Researcher: The target is a protein adenylyltransferase from Methanomicrobiales: MSPHAHKECNALSLASFLQILSTALPDLQKRFKVREIGIVGSYARGEETAESDIDILVDFSEPIGWEVVDLKEHLEDLLSHKVDLILKGGITNRPRLFQAMTRDVVYVEA

The starting nanobody, numbered sequentially rather than by an antibody scheme, is: QVQLQESGGGLVQAGGSLRLSCAASGSISNIEFMGWYRQAPGKQREFVAISSKEGRAIAGSVKGRFTISRDNAKNTVYLQMNSLEPEDTAVYYCNVNDGGVDYWGQGTQVTVSA

Predicted starting complex, target first:
Amino acid sequence: MSPHAHKECNALSLASFLQILSTALPDLQKRFKVREIGIVGSYARGEETAESDIDILVDFSEPIGWEVVDLKEHLEDLLSHKVDLILKGGITNRPRLFQAMTRDVVYVEA
Amino acid sequence: QVQLQESGGGLVQAGGSLRLSCAASGSISNIEFMGWYRQAPGKQREFVAISSKEGRAIAGSVKGRFTISRDNAKNTVYLQMNSLEPEDTAVYYCNVNDGGVDYWGQGTQVTVSA
Repeated sequence: MSPHAHKECNALSLASFLQILSTALPDLQKRFKVREIGIVGSYARGEETAESDIDILVDFSEPIGWEVVDLKEHLEDLLSHKVDLILKGGITNRPRLFQAMTRDVVYVEA
Repeated sequence: QVQLQESGGGLVQAGGSLRLSCAASGSISNIEFMGWYRQAPGKQREFVAISSKEGRAIAGSVKGRFTISRDNAKNTVYLQMNSLEPEDTAVYYCNVNDGGVDYWGQGTQVTVSA
């Protein structure tokens, strides 16, 4: 057995989701006005279960309305997984919540 | 099977810099991404950064201080670590996904003294 054999799938899941988001980022920026996007929560910490939703933190370059529902559905299609979408603008006025939500964020860059 | 050779770790004072390297060799088919994780004593392994053909991802705790880059001709990934802090002390593991299979390096120790 190779000393580099696979272990747990939780770390592998994070990297795979990040790659998918990286590939999609130009489209997300153009179609949904995404400025910044990252994975937070259990997936970012490597603590997810098979039943865990992917917590995605997002910030926008322009005001956005009902399009956020379309974004959530689009991300779920891309990742083939349930997504909990967290809007950065909705938590910036709560410093302790903001700090707790962003402590372990992993940002996708474009 | 893919083989990984990591280098560049060591002991450095806070505020210093190190550059990690990881070269992939062997039976390479199609590298999807290359990256770095780290594990401090008593903690879970945590994500640091990945690079793919399409883009990059980086942990918020190191954003602005660490930079990931690749030399595709050499199948080598680099992690430039600047403004190092004692909290960056960990074993750093190279991670390469080739053809959907994950490979891990043996790890290289980075120790940042106050």

Modeller: All structures and binding effects discussed here are predicted, not measured.

Researcher: In the computational model, does valine in place of the binder's Asp102 tighten or loosen the complex?

Modeller: It loosens the modelled complex, so the starting design remains the current lead. Either side chain at this CDR3 position rests against target Leu12, so the more hydrophobic valine finds no new partner. Elsewhere, binder Glu32 loses a hydrogen bond to target Gln19, which may contribute to the decline.

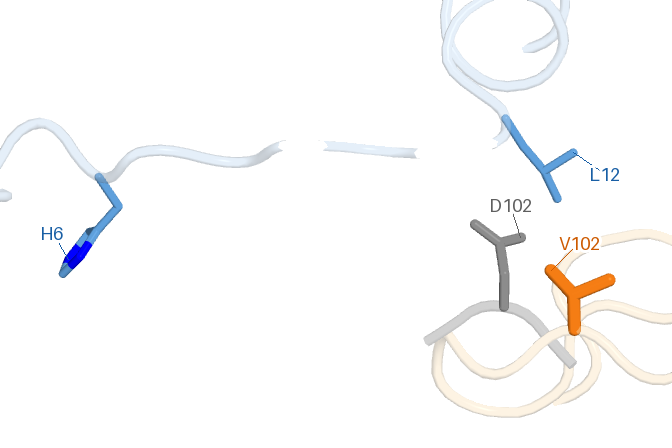
Valine in place of Asp102, near target His6 and Leu12, with the old side chain gray, the new one orange and target residues blue. In every panel, a dashed line is a polar contact in that particular model; the text counts only contacts that most of the models share.

Researcher: Would you expect serine in place of the binder's Gly55 to destabilise the complex?

Modeller: Yes, it is likely destabilised severely. This CDR2 glycine only grazes target Ser22 and Glu109, and with serine the binder cannot be placed reliably. The loop may need glycine's small size or its unusual backbone freedom.

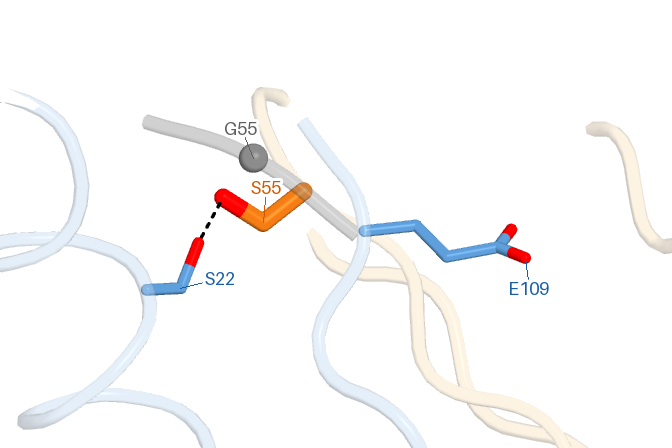
Serine in place of Gly55, with target Ser22 and Glu109.

Researcher: Can a design with tyrosine in place of Phe33 out-bind the current lead?

Modeller: Yes, it is predicted to, and it becomes the current lead. Phenylalanine in CDR1 lies against target Ala15. Tyrosine keeps that contact and also reaches Gln19 on the same helix. Its hydroxyl plausibly suits that polar neighbour while the ring preserves the packing.

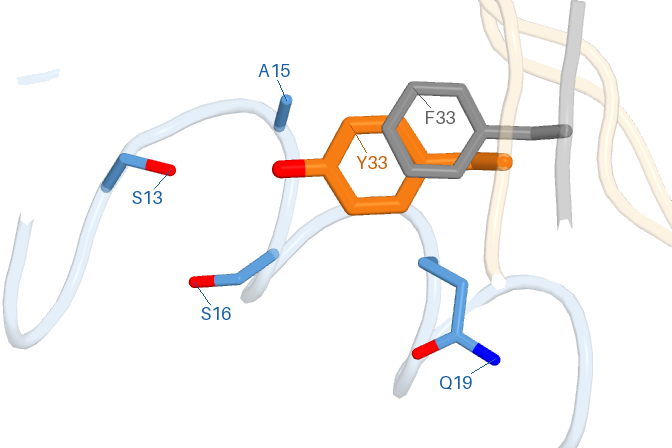
Tyrosine in place of Phe33, with target Ser13, Ala15, Ser16 and Gln19.

Researcher: Is arginine in place of the binder's Asn97 deleterious to binding?

Modeller: Yes, it is predicted to be deleterious, so asparagine stays. Asn97 in CDR3 has no consistent target contact, and arginine merely brushes target Leu12, while binder Asp102 gains packing against that leucine. A hydrophobic side chain offers a charge little, which may explain the loss.

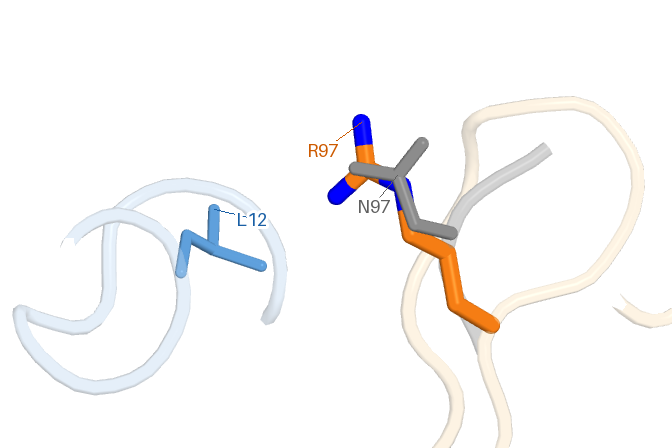
Arginine in place of Asn97, with target Leu12.

Researcher: Say we put threonine in place of Ser52 in the binder. Gain, loss, or no real change?

Modeller: A predicted gain, carried forward alongside Tyr33. Serine in CDR2 hardly reaches target Gln19 and Ser22, whereas threonine sits against both and hydrogen-bonds to Ser22. Its extra methyl probably fills space and helps orient the hydroxyl. The backbone of binder Gly55 also gains a hydrogen bond to target Ser22, and target Glu109 trades its salt bridge with binder Arg56 for one with Lys63.

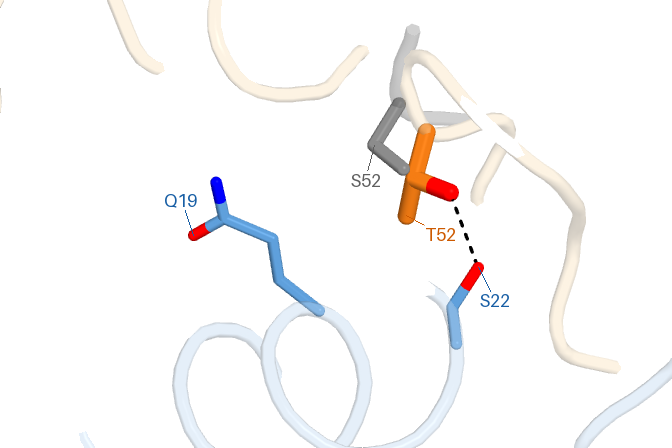
Threonine in place of Ser52, with target Gln19 and Ser22.

Researcher: Does threonine in place of the binder's Glu54 tighten or loosen the modelled complex?

Modeller: Neither; predicted binding is about the same, and the current lead stands. Glutamate in CDR2 leans on target Thr23. Threonine does too, adding hydrogen bonds to target Ser22 and to the side chain and backbone of Thr23. However, binder Gly55 loses its bond to Ser22. That loss, and the cost of taking polar groups out of water, may cancel the benefit.

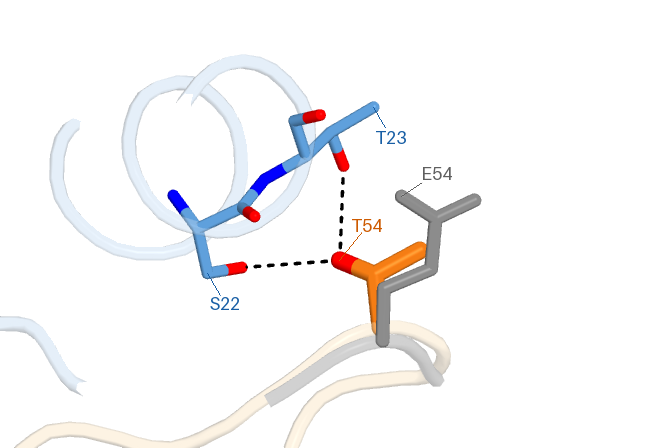
Threonine in place of Glu54, with target Ser22 and Thr23.

Researcher: Would you expect serine in place of Glu54 plus asparagine in place of Ala57, both in CDR2, to destabilise the complex?

Modeller: Yes, the predicted destabilisation is large. In the current lead, Glu54 contacts target Thr23 and Ala57 nestles against target Leu18 and Val108. This design yields no trustworthy binding arrangement. A larger, polar asparagine may fit that hydrophobic spot poorly, though this pair alone cannot assign the blame.

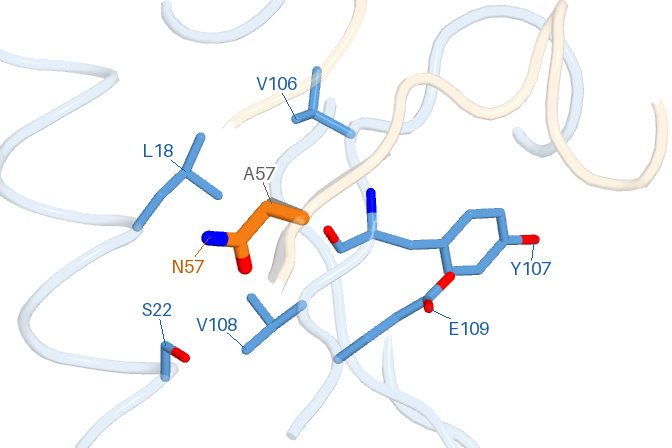
Asparagine in place of Ala57, with target Leu18, Ser22 and Val106 through Glu109.

Researcher: Can a design with serine in place of Glu54 and valine in place of Ala59 out-bind the current lead?

Modeller: No, its predicted binding falls short. Serine gives up the contact with target Thr23. Ala59, also in CDR2, skims target Val105 and Val106, and valine skims only Val106. Binder Tyr33 and Tyr37 gain contacts with target Ser16 and Ala15 respectively, but binder Ile50 leaves target Leu18 and binder Thr52 lets go of target Ser22. Those losses may outweigh the gains, with neither replacement clearly responsible.

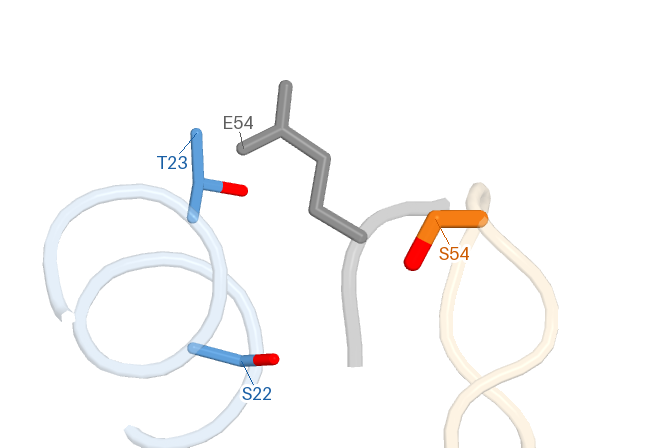
Serine in place of Glu54, with target Ser22 and Thr23.

Researcher: Is threonine in place of the binder's Glu32 deleterious?

Modeller: No, it is predicted to be about neutral, and glutamate is retained. Both residues make only glancing contact with target Gln19, which suggests this CDR1 side chain contributes little in the current lead.

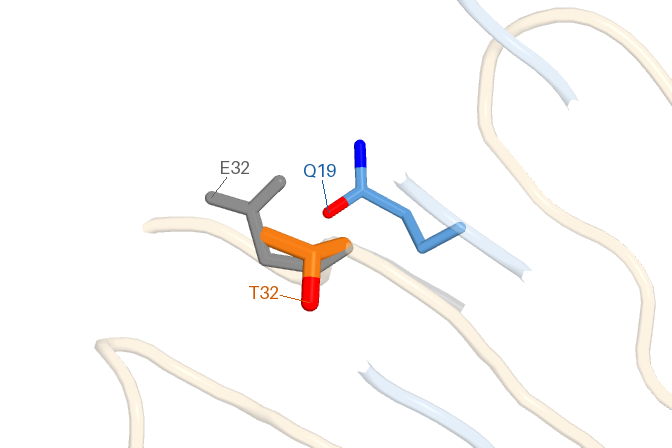
Threonine in place of Glu32, with target Gln19.

Researcher: Suppose the binder gets only asparagine in place of Ala57. Gain, loss, or no real change?

Modeller: A large predicted loss. Alanine's fit against target Leu18 and Val108 gives way to a complex too uncertain to interpret. This replacement is therefore damaging without any change at position 54, presumably because the site favors something small and nonpolar.

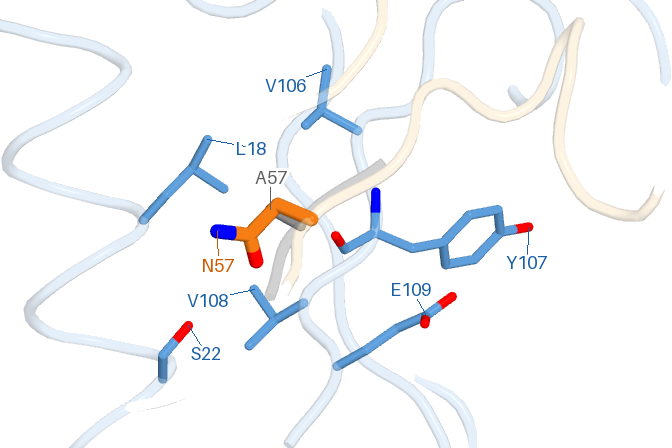
Asparagine in place of Ala57, with target residues including Leu18 and Val108.

Researcher: In the model, does leucine in place of the binder's Gly55 tighten or loosen the complex?

Modeller: It greatly loosens the modelled complex. Glycine's backbone hydrogen-bonds to target Ser22 in the current lead, but with leucine no dependable placement emerges. Since small, polar serine also fares badly, the loop may not accommodate a side chain here at all.

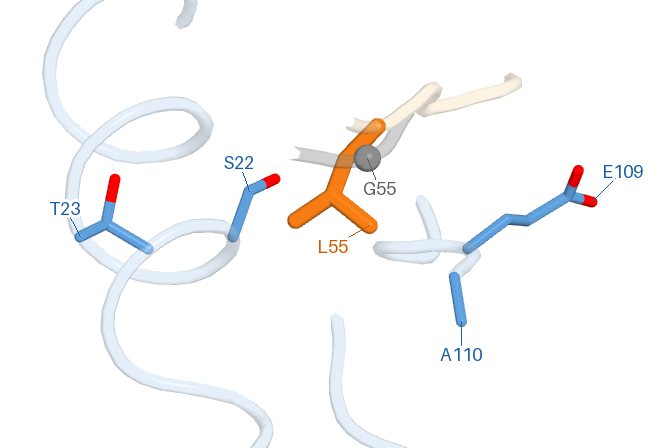
Leucine in place of Gly55, with target Ser22, Thr23, Glu109 and Ala110.

Researcher: Would you expect methionine in place of Ile50 together with isoleucine in place of Arg56, both in CDR2, to destabilise the complex?

Modeller: No, it is likely stabilised, and both join the current lead. Methionine covers target Ala15 and Leu18, as Ile50 does. Ile56 keeps the backbone pairing with target Glu109 and now rests against that residue, giving up arginine's hydrogen bond to the backbone of target Ala110. Flexible methionine may fit the helix better, and beta-branched isoleucine may favor an extended backbone, but their contributions cannot be separated.

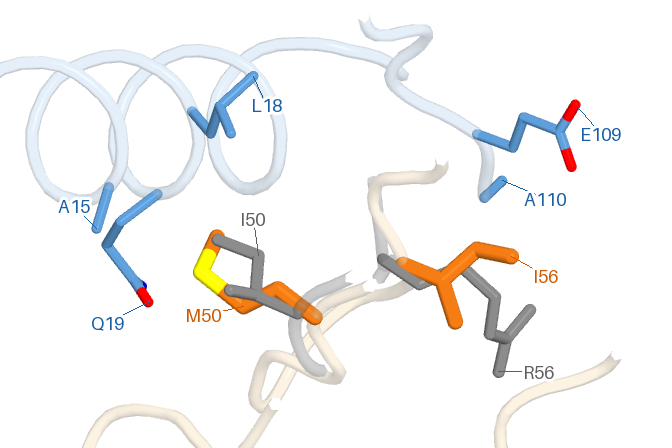
Methionine in place of Ile50 and isoleucine in place of Arg56, with target Ala15, Leu18, Gln19, Glu109 and Ala110.

Researcher: Can a design with threonine in place of Gly100 out-bind the current lead?

Modeller: No, it roughly ties in the predictions and is not adopted. Neither residue at this CDR3 position holds a contact with the target. Elsewhere, binder Val2 and Leu4 pair backbones with target Ala5 and Pro3, and binder Gln3 meets target His4, while binder Asp102 leaves target Leu12. These shifts bring no evident net benefit.

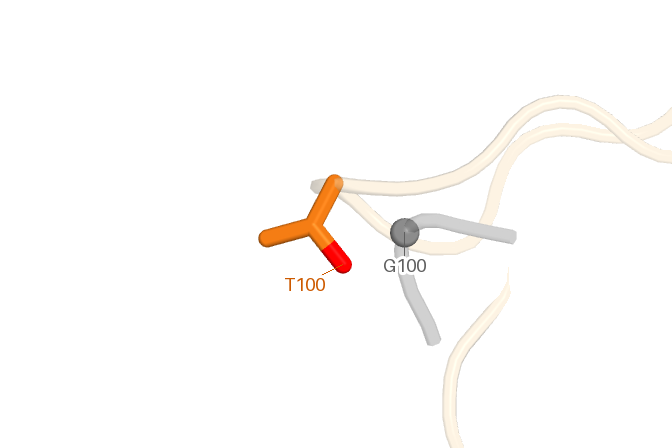
Threonine in place of Gly100, with no target residue near enough to draw.

Researcher: Is histidine in place of the binder's Ile56 deleterious?

Modeller: No, its computed effect is roughly neutral, so isoleucine stays. Histidine preserves the backbone pairing and packing with target Glu109 and adds a side-chain hydrogen bond to it. Binder Met50, Ala57 and Trp104 also gain contacts with target Gln19, Val108 and Glu8 respectively. What the two residues share seems to matter more than these additions.

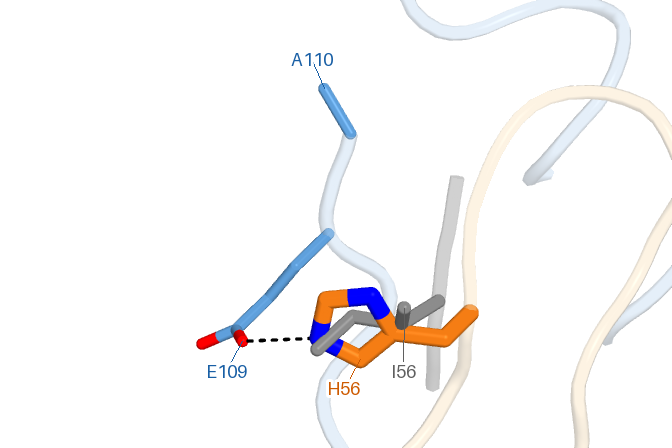
Histidine in place of Ile56, with target Glu109 and Ala110.

Researcher: Say we give the binder lysine in place of Thr52 and isoleucine in place of Ala57. Gain, loss, or no real change?

Modeller: A large loss is predicted. In the current lead, Thr52 touches and hydrogen-bonds to target Ser22, and Ala57 sits on target Leu18. With both replaced, the binding geometry is unresolved. The bulkier side chains may crowd the helix, but either or both could be responsible.

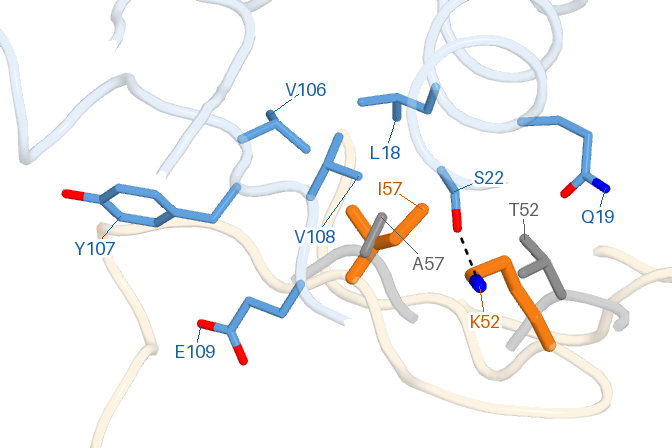
Lysine in place of Thr52 and isoleucine in place of Ala57, with target Leu18, Gln19, Ser22 and Val106 through Glu109.

Researcher: Do leucine in place of the binder's Met50 and proline in place of its Ala57 tighten or loosen the modelled complex?

Modeller: They are predicted to loosen it, so neither is kept. Leucine still covers target Ala15 and Leu18, but proline loses alanine's contact with Leu18 and only grazes target Glu109. The binder shifts: its Leu4, Tyr33 and Tyr37 gain contacts with target Ala5, Ser16 and Ala15, while its Thr52 and Glu54 come away from target Ser22 and Thr23. Proline's rigid ring may distort CDR2, although leucine could contribute too.

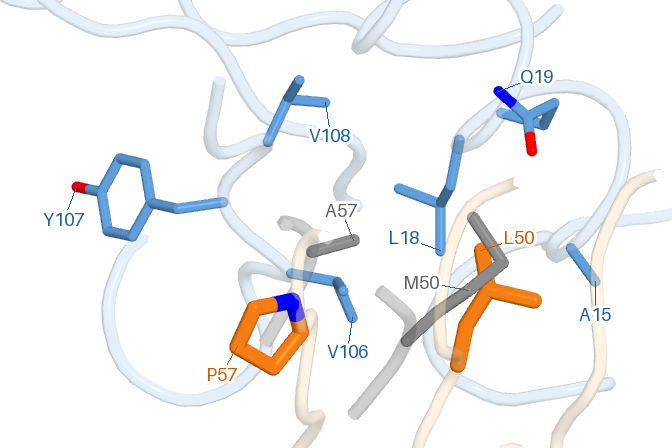
Leucine in place of Met50 and proline in place of Ala57, with target Ala15, Leu18, Gln19 and Val106 through Val108.

Researcher: Which design comes out best overall?

Modeller: The one carrying Tyr33, Met50, Thr52 and Ile56. It is predicted to bind far better than the starting nanobody, with a confidently modelled interface. Its sequence is: QVQLQESGGGLVQAGGSLRLSCAASGSISNIEYMGWYRQAPGKQREFVAMSTKEGIAIAGSVKGRFTISRDNAKNTVYLQMNSLEPEDTAVYYCNVNDGGVDYWGQGTQVTVSA

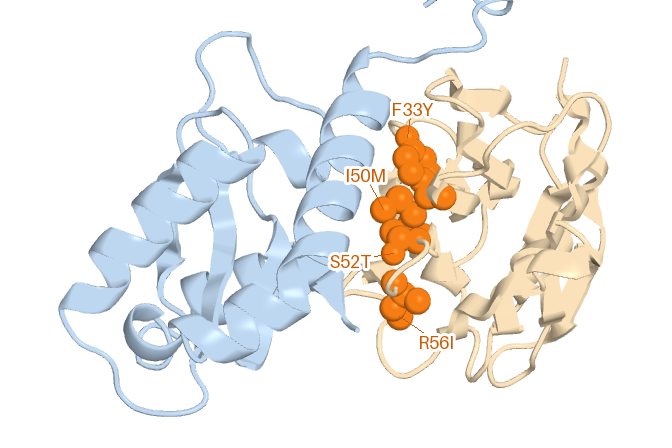
The whole final complex, with the target pale blue, the binder pale orange and side chains that differ from the start as orange spheres.

Researcher: What does this target want from a binder?

Modeller: The predictions favor a binder that grips both a helix and a neighbouring strand. On the helix, they favor hydrophobic side chains, binder Phe47 and Met50, over target Leu14, Ala15 and Leu18. Toward its polar residues, they favor side chains that combine packing with a hydroxyl: binder Tyr33 reaching target Gln19, and binder Thr52 bonding to target Ser22. Binder position 54 takes glutamate or threonine against target Thr23, while binder Asp102 and Trp104 cover target Leu12 and Ala11.

Along the strand and its adjoining loop, the backbones of binder residues 56, 58 and 60 pair with target Glu109, Tyr107 and Val105. Isoleucine and histidine serve about equally at 56, and the binder's positive Lys63 bridges to target Glu36 and Glu109.

The predictions also favor keeping the binder's Gly55 and small Ala57, and avoiding arginine at 97 and valine at 102. Extra hydrogen bonds alone do not reliably improve modelled binding, and preserving the close fit of CDR2 appears to matter more.